# Side-chain replacements in a minibinder against a Rhodococcus (2Fe-2S)-binding protein

The target was a (2Fe-2S)-binding protein from Rhodococcus.

Target sequence: MTKVTYHLPDGTSARIDVEPGETLMNAALRNNLPGIVAECGGSCACATCHVHLPKKYSYCFTPPTDEETDLIAYLDAADDESRLSCQLVVDDSDNEIHIRVADSR

Starting minibinder: SLLRRYMRLFRFARQQERQQIAFIRKNGKLNGKSPAEIERMTRRTRRQFRKLMRKILRRMREDMRRAQ

Folding the sequences together gives this model.
Amino acid sequence: MTKVTYHLPDGTSARIDVEPGETLMNAALRNNLPGIVAECGGSCACATCHVHLPKKYSYCFTPPTDEETDLIAYLDAADDESRLSCQLVVDDSDNEIHIRVADSR
Amino acid sequence: SLLRRYMRLFRFARQQERQQIAFIRKNGKLNGKSPAEIERMTRRTRRQFRKLMRKILRRMREDMRRAQ
């Protein structure tokens, strides 16, 4: 069971237990994270699933494919920590990670 | 080729849209969300992907024009 803390653009955060095989995008949707369902113009939960994954947590996930990398180049606020949370699948490890939900306003 | 790379990117983006919508519907049904709430979420998702597709198409047209 991986514990994931989602840091939202408004400065709040939420912590979710994510099951093995689940994407970070789906876990956020399943838990109706505050501000994610209500956000209308961003990449919070619904469309692009854009997050920033600190490099120290890269070992928890497979690296991005060329397609993911190409798509990220079109997202607002993209940087070298940008990932698509729909591509971030947790394994059966007992990790604790922190990610930042991108602000694409 | 440049065109082939863009075609792969469009395909990937469409695949992501389909997968996200399928999850929204499955999760919403399992958790008793109303059909109206599920539809609102899918509409928002489609809108975000349409916005993204337009950006990609614009860049592709620019790149193809410059390559001529």

All structures and binding effects described here were predicted, not measured, and may be mistaken.

1. The triple replacement R8F/L52Y/I56W was predicted to be strongly deleterious relative to the starting design, which remained the current lead. Binder Arg8, in the first helix, had formed a salt bridge with target Glu67, while Leu52 and Ile56, in the second, had rested against target Leu71 and Tyr74, respectively. The variant could not be placed reliably on the target. Lost charge pairing or crowding by the rings might have been responsible.

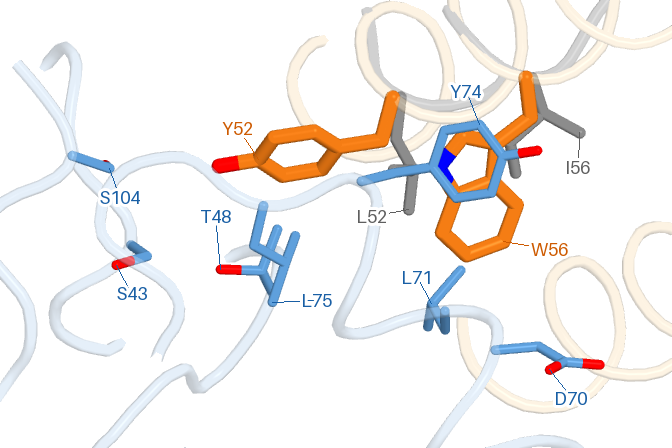
L52Y and I56W near target Leu71, Tyr74 and Leu75, with the variant laid onto the earlier pose (old side chains gray, new ones orange, target residues blue). Each close-up shows one of several predicted models, with close polar atoms joined by dashes; some don't hold up in repeat predictions, and the text doesn't count them.

2. N27Q/L52F/R59L underperformed badly in silico. In the current lead, binder Asn27 grazed target Leu29 and Arg30, Leu52 met target Leu71, and Arg59 lay against target Tyr74. Again no dependable binding pose emerged. Both variants so far had put a ring at position 52, which suggested limited room there, although the accompanying replacements could equally have been at fault.

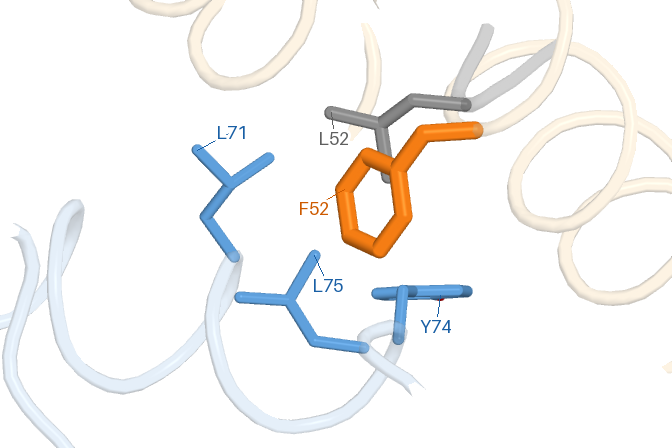
L52F beside target Leu71, Tyr74 and Leu75, with the variant superposed on the earlier pose.

3. Y6W was predicted to be beneficial and became the current lead. Binder Tyr6 had only brushed target Tyr74, and tryptophan made no lasting contact, but the pose shifted. Binder Arg59 gained a hydrogen bond to the backbone of target Tyr74 and a salt bridge with target Asp76, and binder Met60 settled against that same tyrosine. Binder Arg5 lost its salt bridge with target Asp70. The benefit therefore appeared to be indirect.

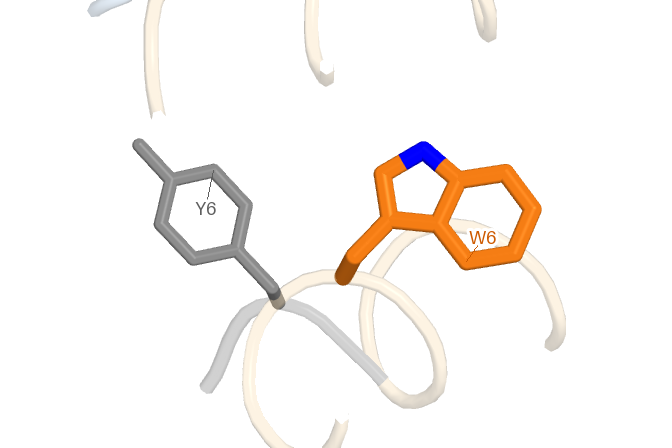
Y6W, with the old binder laid onto the new pose and no target residue close enough to draw.

4. Q20N was expected to hurt considerably. Though shorter by a methylene group, the new amide in the first helix still reached target Met25. The differences lay farther away, where binder Arg59 and Met60 lost the contacts acquired in trial 3, Arg5 regained target Asp70, and Trp6 met target Tyr74. The newly shifted arrangement seemed to be easily disturbed.

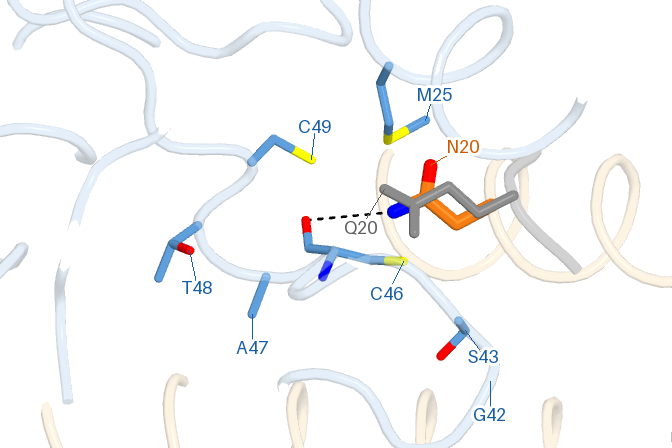
Q20N with target Met25, Cys46, Ala47 and Thr48.

5. For Q48M, the predicted effect was strongly deleterious. Binder Gln48, in the second helix, had touched target Cys40 and Ser43, whereas methionine kept only the serine. The recent gains at binder Arg59 and Met60 again vanished, despite new contacts from Arg5 to target Asp70 and from Trp6 and Lys55 to target Tyr74. A polar amide may have suited this target loop better than a thioether.

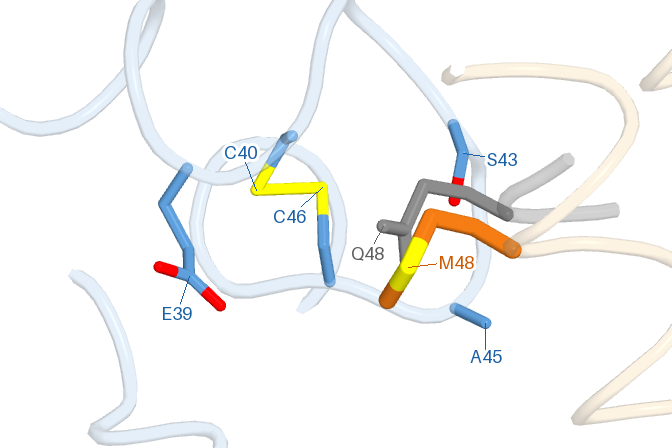
Q48M near target Cys40, Ser43 and Ala45.

6. R8H/L9Y/L52D fell far below the current lead in silico. Binder Arg8 had paired with target Glu67 and Asp70, Leu9 had nestled among those residues and target Leu71 and Tyr74, and Leu52 had lightly touched target Leu71 and its surroundings. No credible pose was found. Histidine is shorter than arginine and usually uncharged, tyrosine is bulky, and aspartate is costly to bury, so any of them could have contributed.

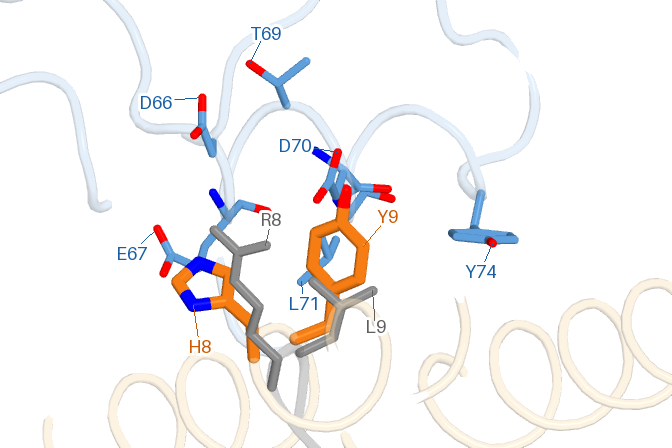
R8H and L9Y near target Glu67, Asp70, Leu71 and Tyr74, with the variant overlaid on the earlier pose.

7. T45V was predicted to be highly deleterious. Binder Thr45, in the second helix, had hydrogen-bonded to the backbone of target Gly41 and touched target Ser43. Valine held neither contact, although binder Arg5 recovered its salt bridge with target Asp70. Because valine has nearly the shape of threonine, with a methyl in place of the hydroxyl, the comparison pointed to the hydroxyl as the useful feature in this lead.

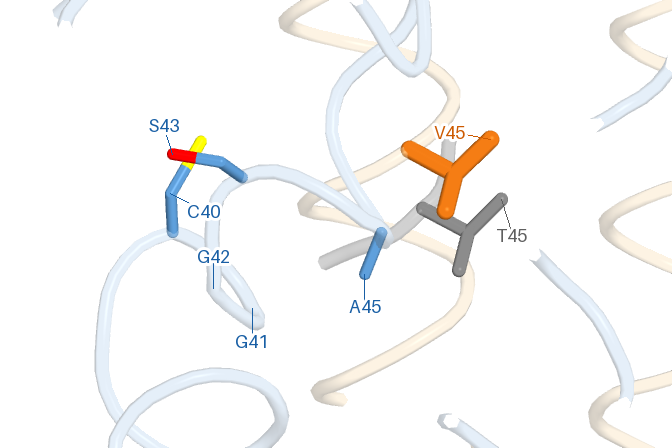
T45V beside target Gly41, Gly42 and Ser43.

8. K26I underperformed by a wide margin in silico. Neither lysine nor isoleucine at this position in the binder's first helix had a persistent contact with the target, so the contacts did not explain the result. Possibly an exposed, β-branched side chain suited the helix less well.

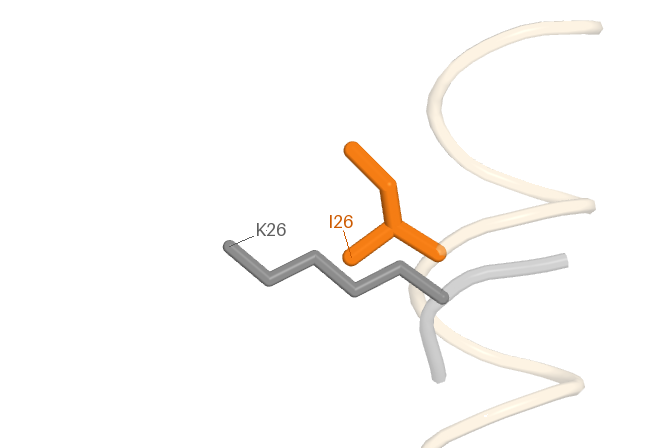
K26I, with no target residue near enough to be shown.

9. Together, L9K/T45N/L52Q were expected to hurt severely. They took away binder Leu9 from the patch around target Leu71 and Tyr74, Thr45 from the backbone of target Gly41, and Leu52 from its light contact with target Leu71 and Leu75. The position of the variant on the target was left uncertain. Exchanging the leucines for polar residues plausibly cost hydrophobic burial, but the individual effects could not be separated.

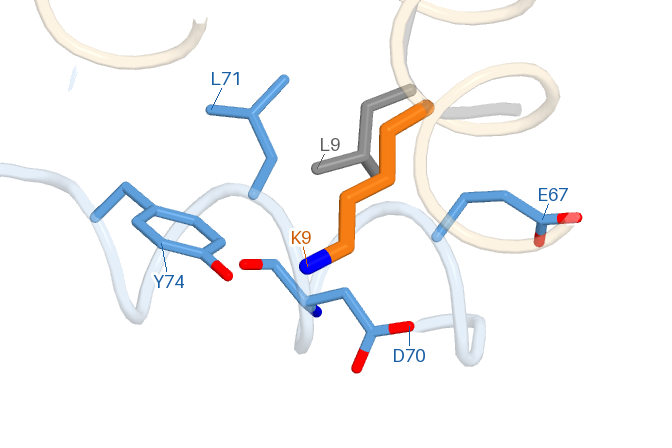
L9K near target Glu67, Asp70, Leu71 and Tyr74, with the variant placed on the earlier pose.

10. R59Q was predicted to be strongly deleterious. Glutamine still lay against target Tyr74 but lacked arginine's hydrogen bond to that residue's backbone and its salt bridge with target Asp76. Binder Met60 also left the tyrosine. Binder Lys55 took over the backbone bond and Arg5 paired with target Asp70, apparently without compensating. A long, positive side chain seemed preferable beside this acidic target loop.

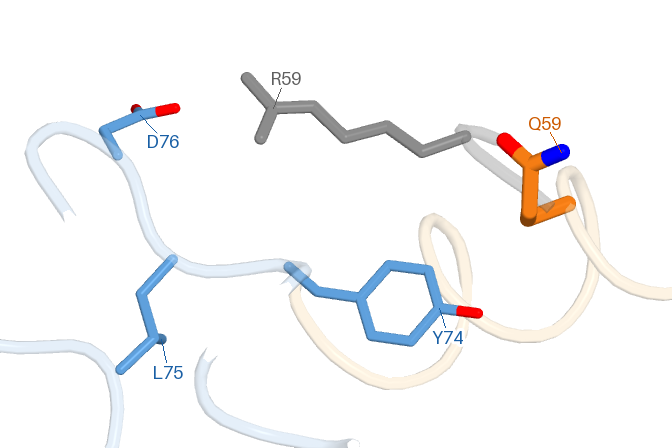
R59Q with target Tyr74, Leu75 and Asp76.

11. The single replacement F12L greatly underperformed in silico. Binder Phe12, in the first helix, had occupied a site lined by target Glu67, Glu68, Leu71, Leu84 and Gln87. With leucine there, no trustworthy pose remained. Since leucine is also hydrophobic, the size and flat shape of the ring were probably what the site required.

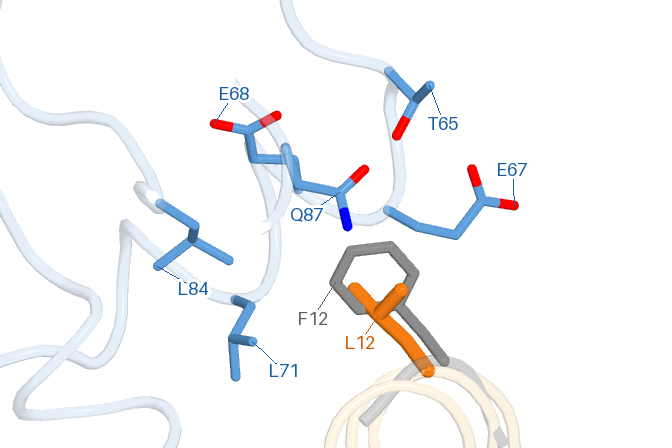
F12L among target Glu67, Glu68, Leu71, Leu84 and Gln87.

12. W6Y/Q20N/F23L outperformed the current lead in silico and replaced it. The restored binder Tyr6 skimmed target Tyr74, Arg5 regained target Asp70, and the trial 3 gains at Arg59 and Met60 were surrendered. Binder Asn20 retained target Met25 and added a hydrogen bond to the backbone of target Ala47. Binder Leu23 lay against target Met25 and Asn26, where phenylalanine had met Asn26 and Leu29. Binder Asn27 now hydrogen-bonded to target Asn26 and leaned on target Leu29, perhaps because the smaller residue at position 23 made room. No replacement could be credited alone, but the contrast with trial 4 showed that the predicted effect of Q20N depended on its context.

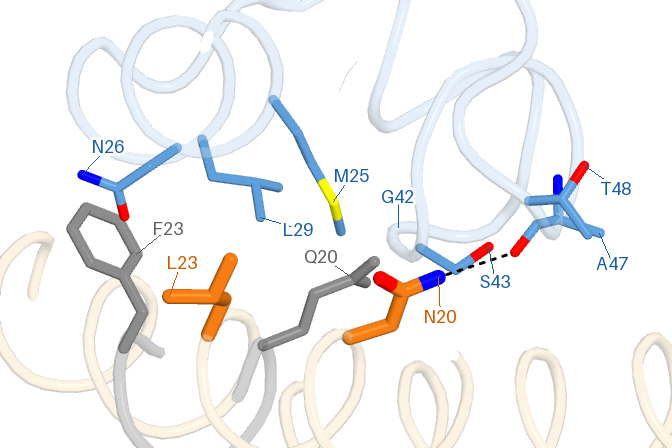
Q20N and F23L near target Met25, Asn26, Leu29 and Ala47.

13. N31W was expected to hurt. Like asparagine, tryptophan at this end of the binder's first helix hydrogen-bonded to the backbone of target Leu29, and it added close contact with target Leu29 and Asn32. However, binder Leu23 and Asn27 lost their hold on target Asn26, and binder Lys33 lost its hydrogen bond to target Asn32. The large ring apparently made its own contacts at its neighbors' expense.

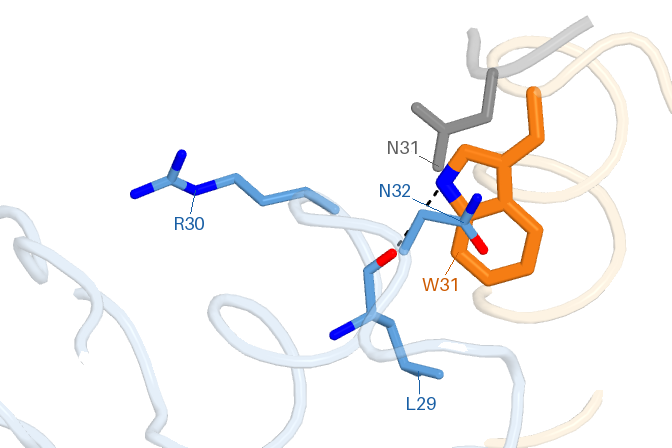
N31W beside target Leu29, Arg30 and Asn32.

14. A strongly deleterious effect was predicted for Y6A/F12I/F49W. Binder Ala6 gave up a marginal contact with target Tyr74, and Ile12 retained only target Glu67 from the phenylalanine's site. Binder Leu52 also left target Leu71. In return, binder Trp49 kept its predecessor's contacts with target Ala47 and Thr48 and hydrogen-bonded to the Ala47 backbone, while binder Arg44 reached target Gly41 and Gly42. In light of trial 11, loss of Phe12 was the likeliest cause, though it was not isolated here.

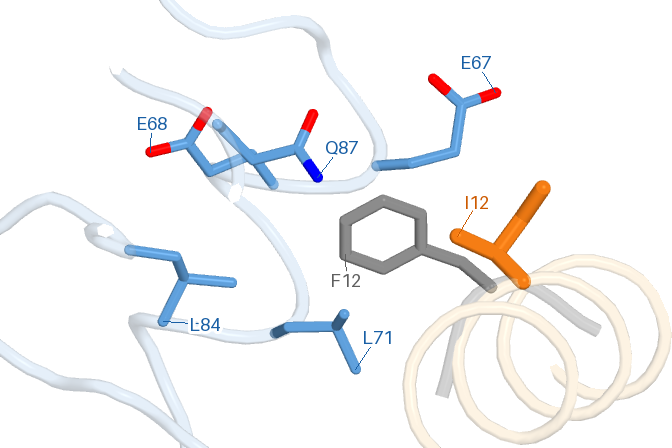
F12I with target Glu67, Glu68, Leu71, Leu84 and Gln87.

15. M41Y was predicted to be neutral and was not carried forward. Binder Met41, in the second helix, had made only glancing contact with target Gly41 and Gly42, whereas tyrosine lay firmly against target Val37 and Gly41. The site evidently had room for a ring, but the added contact brought no computed advantage.

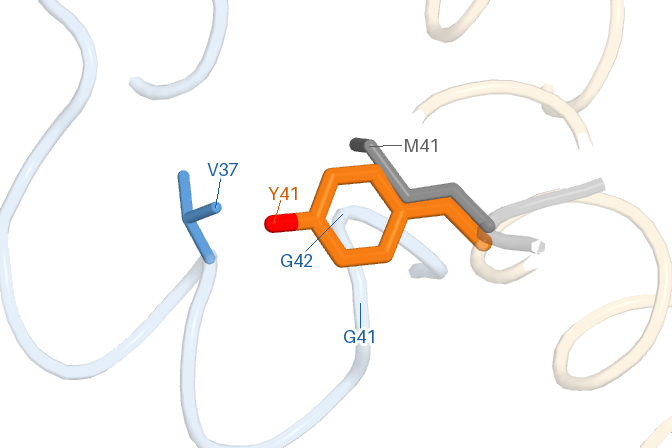
M41Y near target Val37, Gly41 and Gly42.

16. N27L/M41Y/K55V was expected to hurt substantially. Binder Leu27 still touched target Leu29 and Arg30 but could not reproduce asparagine's hydrogen bond to target Asn26. Binder Val55 exchanged a salt bridge with target Asp76 for contact with target Tyr74, which binder Leu52 no longer reached. Binder Tyr41 sat against target Ala38 and Gly41. As M41Y alone had been neutral, suspicion fell on one or both of the lost polar side chains.

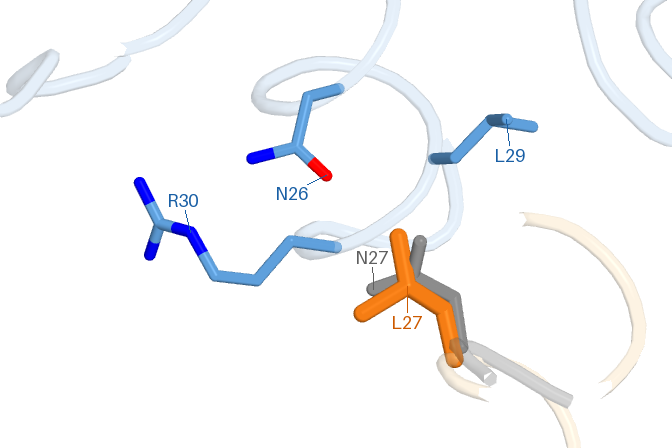
N27L beside target Asn26, Leu29 and Arg30.

17. N27W underperformed in silico. Tryptophan kept contact with target Leu29 but lost target Arg30 and the hydrogen bond to target Asn26. Nearby, binder Leu23 parted from target Asn26, and binder Asn31 and Lys33 lost their hydrogen bonds to target Leu29 and Asn32. As in trial 13, a bulky ring seemed to disrupt a network of polar contacts.

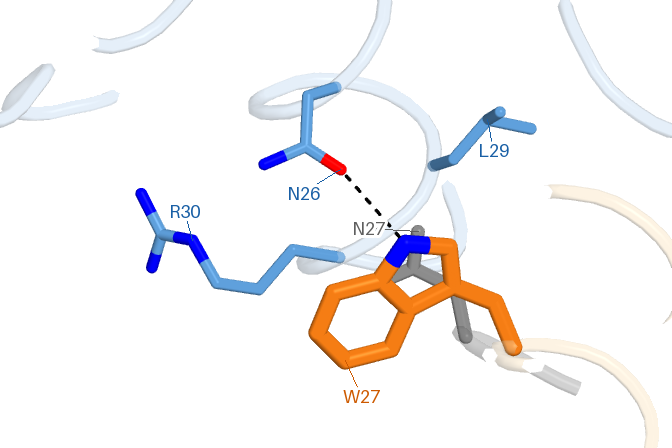
N27W with target Asn26, Leu29 and Arg30.

18. L23M made no appreciable difference in silico, so the current lead kept its leucine. Methionine at this binder position lay against target Met25 and Asn26, just as leucine had. The site appeared to accept either medium-sized hydrophobic side chain.

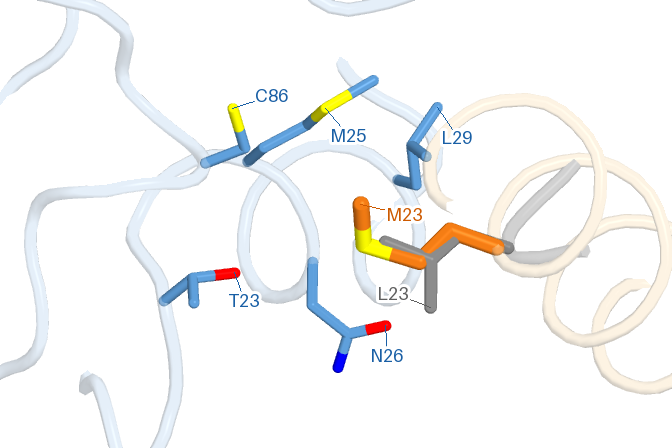
L23M near target Met25, Asn26 and Leu29.

19. Q16V was predicted to be beneficial and was adopted. Binder Gln16 had hydrogen-bonded to target Gln87 in the starting design, but in the current lead it merely brushed target Cys86 and Gln87. Valine lightly touched both, along with target Cys49, and binder Ala13 came to rest against target Leu71. Replacing an underused amide with a compact nonpolar group may have let the first helix sit closer.

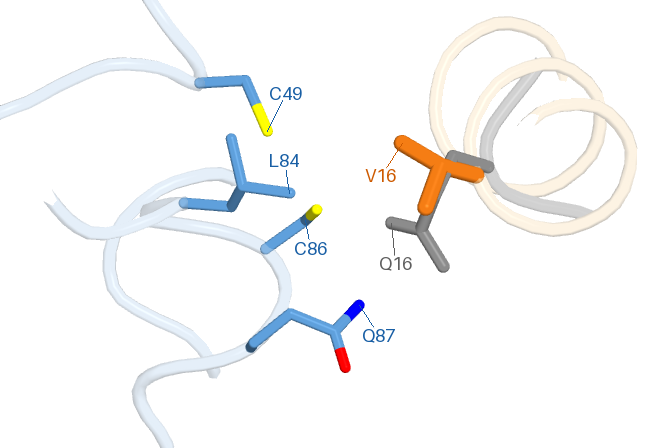
Q16V among target Cys49, Leu84, Cys86 and Gln87.

The best design, from trial 19, differed from the start by Q16V/Q20N/F23L. It far outperformed the starting design in silico, and its interface was modelled with confidence.

Final minibinder: SLLRRYMRLFRFARQVERQNIALIRKNGKLNGKSPAEIERMTRRTRRQFRKLMRKILRRMREDMRRAQ

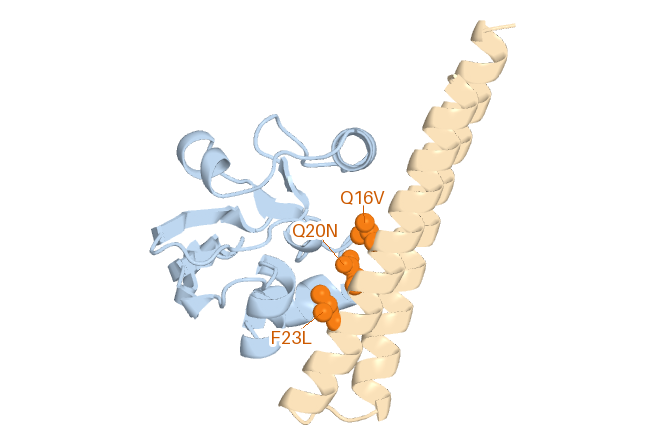
The final complex, with the target pale blue, the binder pale orange and the side chains that differ from the start as orange spheres.

The predictions favored a hydrophobic center around target Leu71 and Tyr74. Binder Phe12 appeared to be its anchor, filling the site beside target Leu71, Leu84 and Gln87, and was supported by the aliphatic binder residues Leu9, Ala13, Leu52 and Ile56. Along the rim, positive side chains matched the target's acidic residues: binder Arg5 with Asp70, Arg8 with Glu67 and Lys55 with Asp76. Binder Arg59 lay against target Tyr74 and was preferred to glutamine.

Farther along the binder's first helix, the predictions favored modest size: valine at position 16, asparagine at 20 in the company of leucine at 23, and methionine as an equal alternative to that leucine. Binder Asn27, Asn31 and Lys33 supplied hydrogen bonds to target Asn26, the Leu29 backbone and Asn32, respectively. Near target Gly41 and Ser43, the polar binder residues Thr45 and Gln48 were preferred to nonpolar substitutes in the lead where they were tested, while position 41 tolerated methionine or tyrosine.

The predictions argued against aliphatic residues in place of binder Phe12, tryptophan at position 27 or 31, and isoleucine at 26. Aromatic or polar replacements of binder Leu9 and Leu52 also fared poorly, although they were tried only in combinations.